Student: The target is a nuclear transport factor 2 family protein from Actinomycetota, possibly just one domain of it.

Target sequence: MSLENVDLVKQVLDAYSRRDIEALRALHHADIELDWSASRGSLAAVYRGFEDCLRFYREYYETFESTVVVADCFIDTDDSVVVPNVAYQRGRDGIEVSARSTLVYTVHGGRVARVCLYQNEAAALKAVGLKE

Starting nanobody, numbered sequentially along the chain: QVQLQESGGGLVQPGGSLRLSCAASGTNISINVVGWYRQAPGKERELVASIFGSRILDYAESVEGRFTISRDNVKNTLYLQMNSLKPEDTAMYYCRDFNTGSWGQGTQVTVSS

Predicted starting complex, target first:
């Protein structure tokens, strides 16, 4: 329980916000799984391996002139951090959108091993075995 | 290089007003999520207000109706208008750009009689 896991996930979101690819690489396992299949957007898929995950990050950076994930809180569990959040994006055409989701980060050995997007917090909490 | 510079803090009596400014360089606050935080002695930083593009996102419940976040896109400057100030508003106030993860150095607001 781990302040270390929460701190790691905060570092990941910070590196994403800064568009710091080398920081992102250091914070993820090489064989990371990024499960974005529940997304309602065009990038809905499962991405395997950091290079595949990096293509996912770069697509956001290429598509949006502004993109950031703003966490409501960080819910620490044994090996996971649950992050209810709102993503804010501004397209290069000036259209501003936002989307609420809940991310679940699974941490192994001080690095992110899996990220899964859920449409709501209750689903994410059930997935990690927490009480509602 | 991103820099955020707060100003406009000071000592004010209860019921008074202040306007805080945050001048930004190296980042474009007109397209980012930006906001004000405050930190009272011995407490954690708390979000006071935030804005994204044309939309105000949030106000802390304790300041709603008294504080107004705004910005000037030409000057690349974020503002916090603070009215009806109370002693519990005493804190160091920080500007944050969420997209870059950057913080300003802070400006002190002290409300006392």
């Amino acid at each position: 329980m781990s302040l270390e896991n929460v701190d790691l996930v905060k570092q990941v979101l910070d590196a994403y916000s800064r568009r710091d690819i080398e920081a992102l690489r250091a914070l993820h396992h090489a064989d990371i799984e990024l499960d974005w299949s529940a997304s309602r957007g065009s990038l809905a898929a499962v991405y395997r391996g950091f290079e595949d995950c990096l293509r996912f990050y770069r697509e956001y950076y290429e598509t949006f002139e502004s993109t950031v994930v703003v966490a409501d809180c960080f819910i620490d569990t044994d090996d996971s951090v649950v992050v209810p959040n709102v993503a804010y994006q501004r397209g290069r055409d000036g259209i501003e959108v936002s989307a609420r989701s809940t991310l679940v980060y699974t941490v192994h050995g001080g690095r992110v091993a899996r990220v899964c997007l859920y449409q709501n917090e209750a689903a994410a909490l059930k997935a990690v075995g927490l009480k509602e | 290089q991103v820099q955020l510079q707060e100003s406009g803090g000071g000592l004010v009596q209860p019921g008074g007003s202040l306007r805080l400014s945050c001048a930004a360089s190296g980042t474009n606050i007109s397209i980012n999520v930006v906001g004000w935080y405050r930190q009272a002695p011995g407490k954690e930083r708390e979000l006071v207000a935030s804005i994204f593009g044309s939309r105000i996102l949030d106000y802390a419940e304790s300041v709603e109706g008294r504080f107004t976040i705004s910005r000037d896109n030409v000057k690349n400057t974020l503002y916090l208008q603070m009215n009806s100030l109370k002693p519990e508003d005493t804190a160091m106030y920080y500007c944050r750009d969420f997209n870059t993860g950057s913080w300003g150095q802070g400006t002190q607001v002290t409300v006392s009689s």

Tutor: All structures and binding outcomes here are computed predictions, not measurements.

Student: The first round changes the nanobody's I to Q at position 31, V to M at 33 and G to T at 53. What happens?

Tutor: Computed binding goes down. In CDR1, I31 lies against the target's E65, S66 and R90, with a backbone hydrogen bond to S66; Q31 trades these for a backbone bond to R90. M33 adds target V70 to the valine's contacts with V68 and Y88, and T53 in CDR2 hydrogen-bonds to target E96. Losing the isoleucine's packing may outweigh those gains, but the substitutions cannot be separated. The starting design remains the parent.

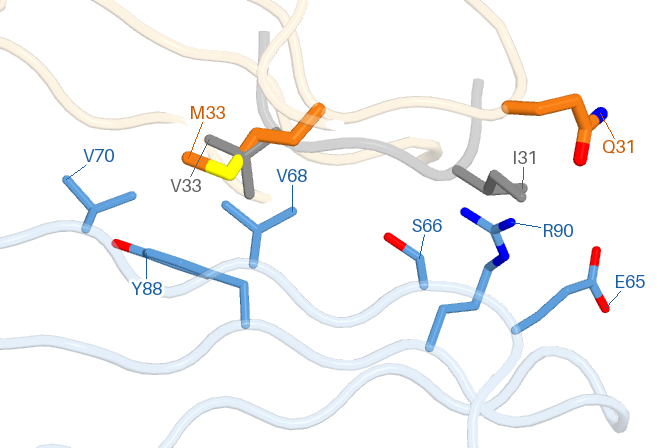
V33M and I31Q near target S66, V68, V70, Y88 and R90, with old side chains gray, new ones orange and target residues blue. Dashes in these pictures mark polar contacts in a single prediction; the text goes by what most predictions agree on, which may be fewer bonds.

Student: What about L to I at position 57 and G to L at 101?

Tutor: The pair is predicted to improve binding and becomes the parent. G101 in CDR3 only grazes the target's helical D14, whereas leucine rests against D14 and R18, plausibly covering the nonpolar parts of their side chains. I57 gives up the leucine's contact with target Y88. The pose also shifts: framework Y37 hydrogen-bonds to the backbone of target A71, framework L47 meets V70, and I31 leaves E65 and S66 for a backbone bond to R90. The gain could come from either substitution or the new seating.

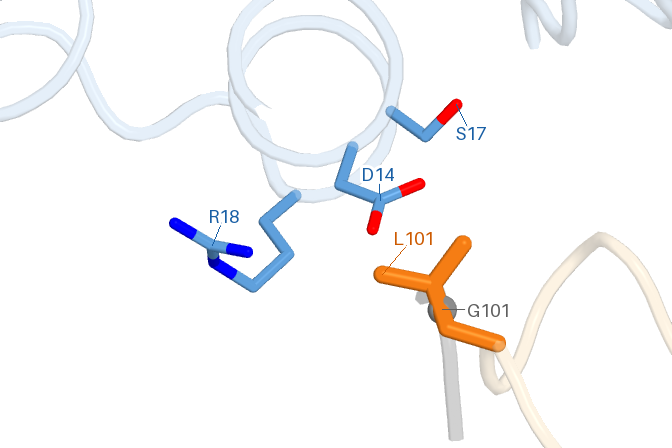
G101L beside target D14, S17 and R18.

Student: And S to A at position 54 with D to T at 58?

Tutor: Predicted binding is essentially unchanged, so the parent stays. Alanine loses the serine's hydrogen bonds to target E96. D58 forms a salt bridge with target R100 but sits near the like-charged D72; threonine removes both interactions and hydrogen-bonds to Y88. Those effects may cancel.

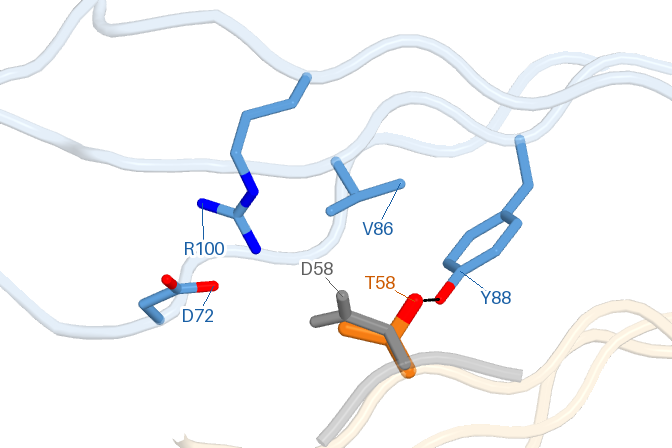
D58T among target D72, V86, Y88 and R100.

Student: How do S to T at position 54 and F to V at 98 fare?

Tutor: They are computed to be unfavorable and are dropped. T54 also loses the bonds to target E96. In CDR3, V98 still touches target V68 and V70, though a smaller side chain probably covers these hydrophobic strand residues less fully. Elsewhere, Y37 loses its bond to target A71, and D58 turns from R100 and D72 to Y88.

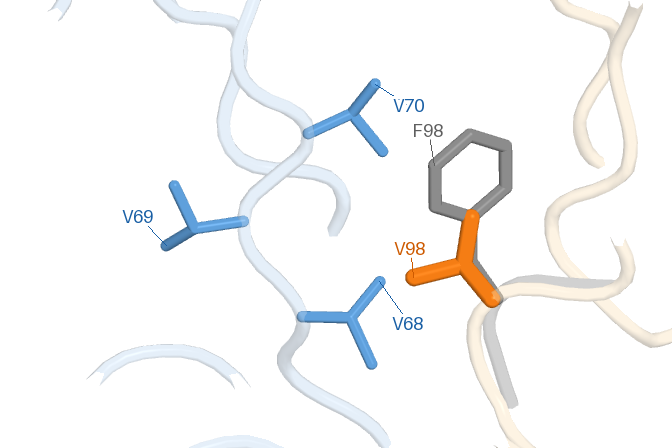
F98V next to target V68, V69 and V70.

Student: Suppose we change F to R at position 52, S to R at 54 and F to I at 98.

Tutor: That is expected to reduce affinity sharply, and the parent stands. No reliable pose emerges, so only the old contacts can guide us. F52 in CDR2 lies against target Y88, Q89, R90 and E96. Arginine would replace its ring with a positive charge near R90, while isoleucine would remove the ring over V68 and V70.

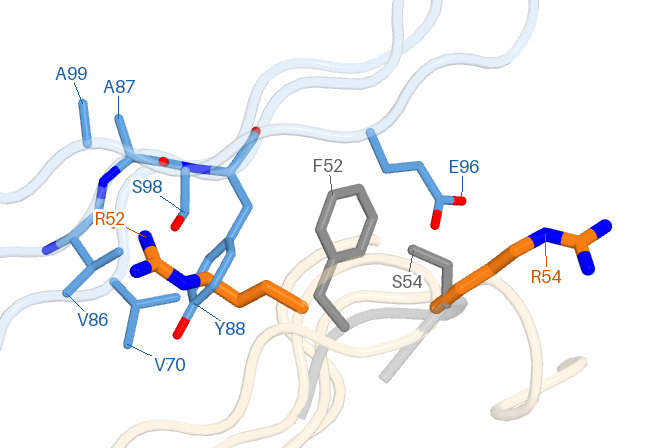
F52R and S54R laid onto the parent's pose, near target V86, Y88, E96 and S98.

Student: What comes of I to M at position 31, F to V at 98 and L to I at 101?

Tutor: The set is predicted to impair binding and is discarded. M31 keeps the backbone bond to target R90 and adds packing there, but I101 reaches only D14, losing R18. V98 retains target V68 and V70, yet Y37 again loses A71, and L47 loses its packing and backbone bond with D72. Both V98 variants so far weaken the framework contacts, hinting that phenylalanine helps seat the nanobody.

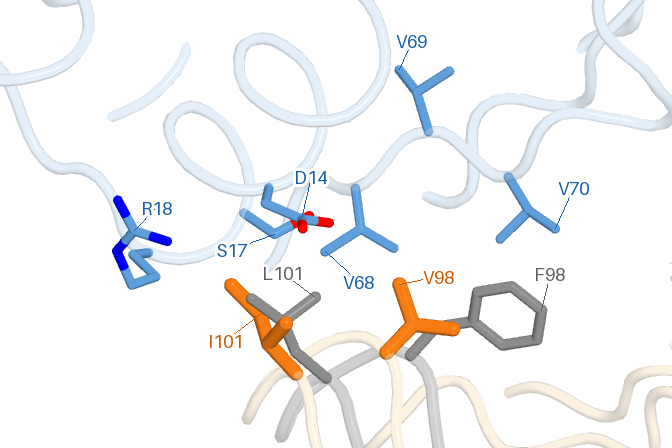
F98V and L101I with target D14, R18, V68 and V70.

Student: Now N to T at position 28, S to K at 54 and I to L at 56?

Tutor: These are expected to enhance affinity, and all three enter the new parent. The contacts do little to explain why. Position 28 has no stable target contact either way, K54 only brushes target E96, and L56 meets Y88, E96 and V97 just as isoleucine does. D58 gains contact with target V86. Leucine may fit better, or lysine may suit the acidic neighborhood, but evidently the serine's hydrogen bonds are dispensable.

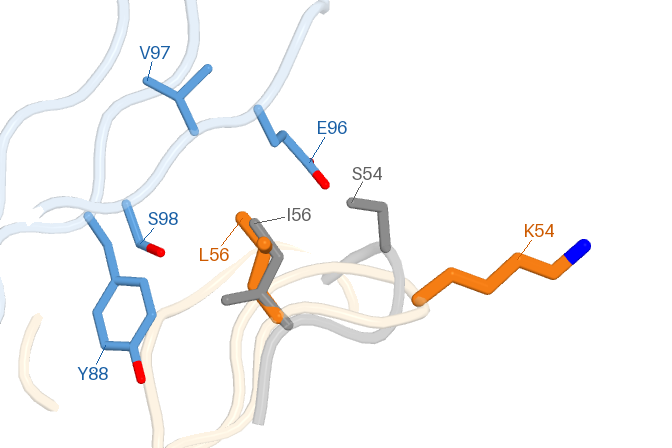
I56L and S54K beside target Y88, E96, V97 and S98.

Student: What about I to Q at position 31, F to I at 52 and G to M at 53?

Tutor: Computed binding goes down steeply, leaving the parent in place. The variant cannot be positioned with confidence. Isoleucine lacks the flat face that F52 offers target Y88 and R90, and methionine adds bulk where glycine sits close to E96. What happens to the backbone bond from position 31 to target R90 is unknown.

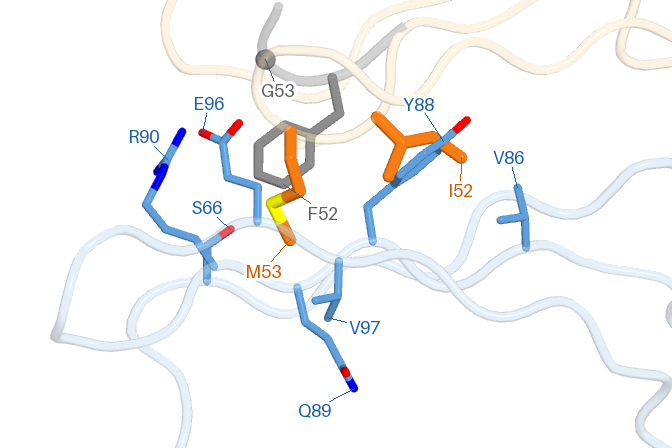
F52I and G53M superimposed on the parent's pose, near target Y88, Q89, R90 and E96.

Student: And S to T at position 50, F to V at 52 and D to E at 58?

Tutor: The combination is computed to be strongly unfavorable and is not kept. Its pose is uncertain too. In the parent, S50 touches and hydrogen-bonds to target Y88, and D58 pairs with R100. Their replacements preserve the chemistry but alter the shape. Valine removes much of the side chain at 52, making it the likelier suspect.

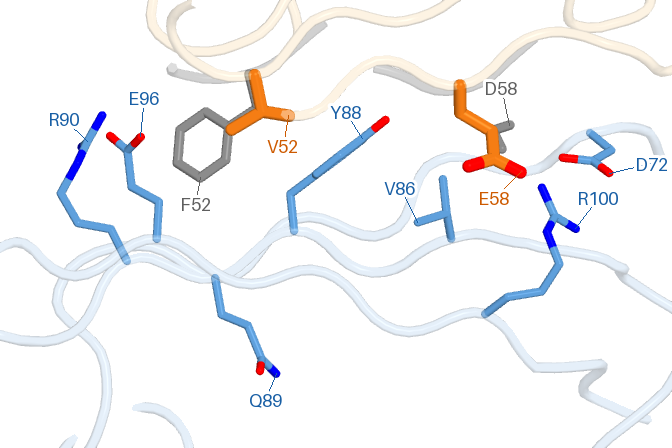
F52V and D58E placed on the parent's pose, with target D72, Y88, R90, E96 and R100.

Student: How about L to F at position 56 and N to L at 99?

Tutor: They are predicted to impair binding severely, with no dependable pose, so neither carries forward. L56 fits against target Y88, E96 and V97, where a rigid ring may be too large. N99 hardly reaches target S66 and V68, but replacing it could disturb CDR3.

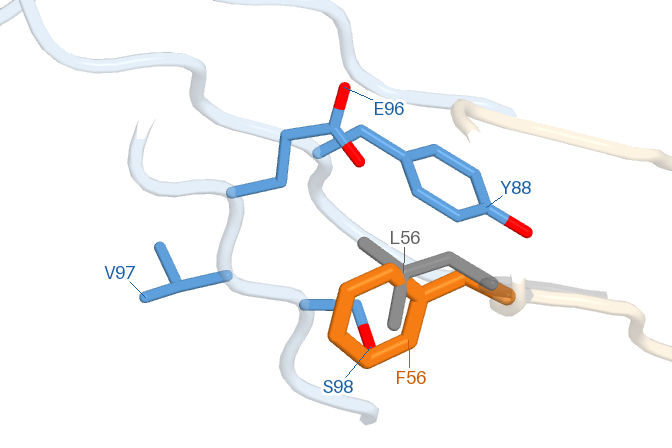
L56F near target Y88, E96, V97 and S98.

Student: What do F to Y at position 52 and G to D at 53 do?

Tutor: Expected affinity falls a long way, and the parent is retained. Y52 keeps target Y88 and E96 but loses Q89 and R90. D53 puts a negative charge beside E96, which probably repels it. S50 gains a backbone bond to target Y88, but I31 loses its bond to R90 and L101 slips off R18. With the aspartate present, we cannot blame tyrosine alone.

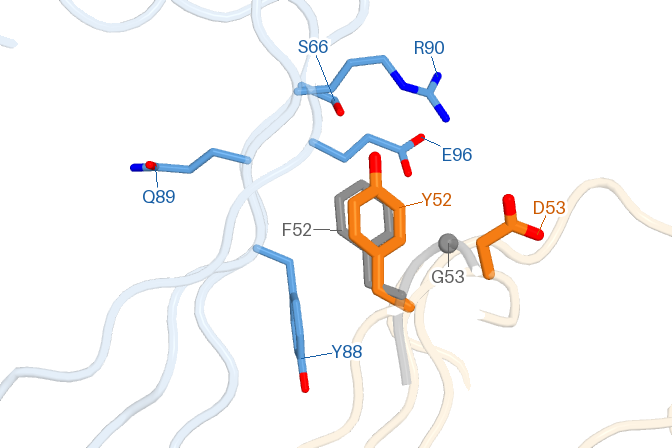
F52Y and G53D with target Y88, Q89, R90 and E96.

Student: Consider I to T at position 51, F to W at 52 and F to M at 98.

Tutor: Computed binding drops heavily, and the set is rejected. There is no trustworthy pose to inspect. Tryptophan may overfill the phenylalanine's place by target Y88 and R90, and methionine removes the ring over V68 and V70. I51 scarcely contacts target Y88, so threonine might matter more to the nanobody's own packing.

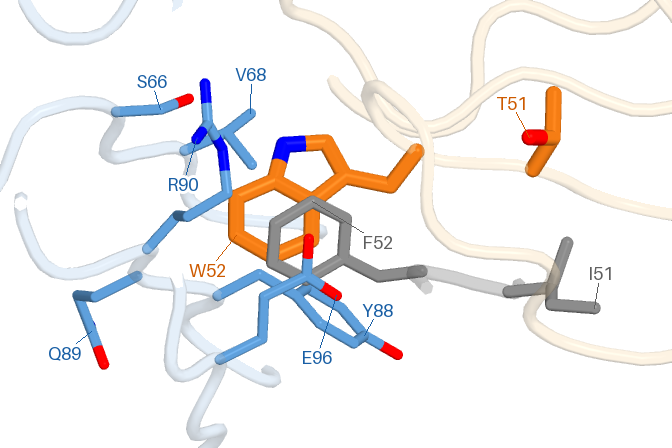
F52W and I51T near target V68, Y88, R90 and E96.

Student: What about L to I at position 56, F to V at 98 and L to H at 101?

Tutor: These are expected to reduce affinity greatly, so the parent holds. Again the placement is unresolved. Isoleucine at 56 contacts target Y88, E96 and V97 in an earlier parent, so it seems an unlikely sole cause. More plausibly, shrinking the side chain over V68 and V70 compounds the loss of leucine against D14 and R18.

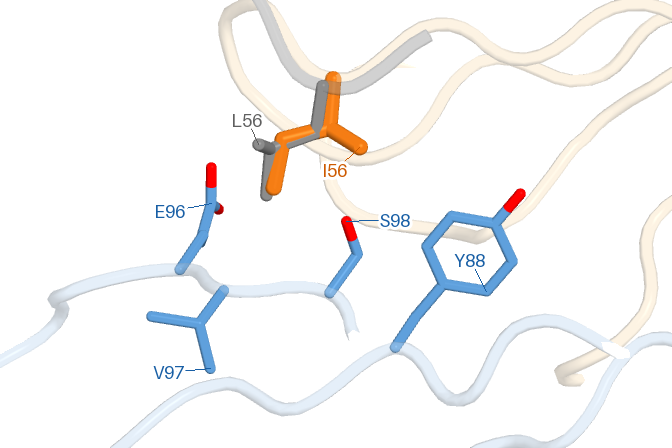
L56I beside target Y88, E96, V97 and S98.

Student: And L to N at position 56 with D to I at 58?

Tutor: The pair is computed to be very unfavorable and is left behind. N56 keeps target Y88 and hydrogen-bonds to target S98, but loses E96 and V97. I58 keeps V86 and escapes the like charge of D72, at the cost of the R100 salt bridge. S50 also stops packing against Y88. Since the T58 variant loses that bridge without predicted harm, I suspect the lost hydrophobic packing at 56.

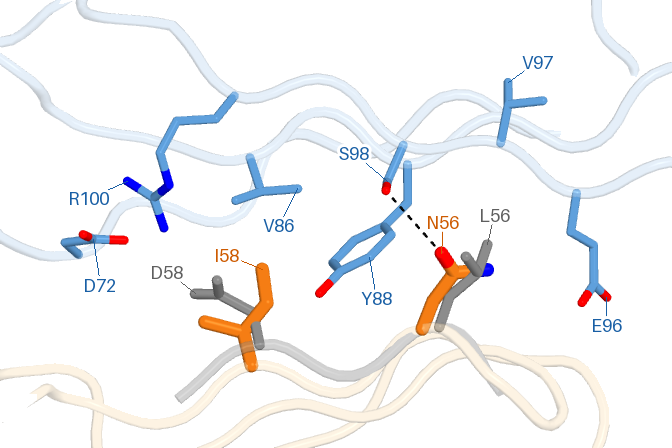
L56N and D58I among target D72, V86, Y88, V97, S98 and R100.

Student: How do F to A at position 52, F to L at 98 and N to I at 99 turn out?

Tutor: They are predicted to impair binding greatly and are not adopted. No convincing pose is found. Alanine would strip away most of the packing against target Y88, Q89, R90 and E96, while the CDR3 substitutions reshape the loop facing V68 and V70.

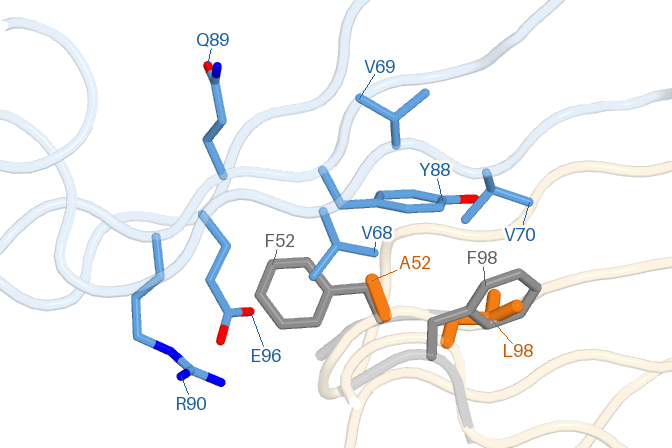
F52A and F98L overlaid on the parent's pose, with target V68, V70, Y88 and R90.

Student: Which design is best overall?

Tutor: The parent from round seven, carrying T28, K54, L56, I57 and L101. Its predicted binding is far better than the starting design's, although the modelled interface is only moderately confident.

Final sequence: QVQLQESGGGLVQPGGSLRLSCAASGTTISINVVGWYRQAPGKERELVASIFGKRLIDYAESVEGRFTISRDNVKNTLYLQMNSLKPEDTAMYYCRDFNTLSWGQGTQVTVSS

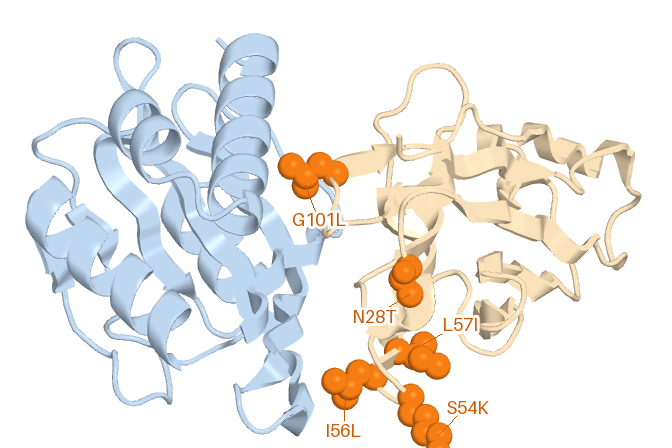
The whole final complex, target pale blue and nanobody pale orange, with side chains that differ from the start as orange spheres.

Student: So what does this target want from a binder?

Tutor: The predictions favor hydrophobic coverage of its strands: F52 and L56 around target Y88 and E96, V33 against V68 and Y88, and F98 over V68 and V70. They also favor leucine at 101 against the helical D14 and R18.

Polar contacts support this packing: the nanobody's S50 bonds to target Y88, I31 to R90, Y37 to A71 and L47 to D72, while its R96 forms a salt bridge with D14. Positions 54 and 58 appear more forgiving.

The predictions argue against replacing either phenylalanine, putting a polar or aromatic side chain at 56, or adding bulk or negative charge at 53 beside target E96. Every round changes several residues together, so these preferences are inferences from combinations.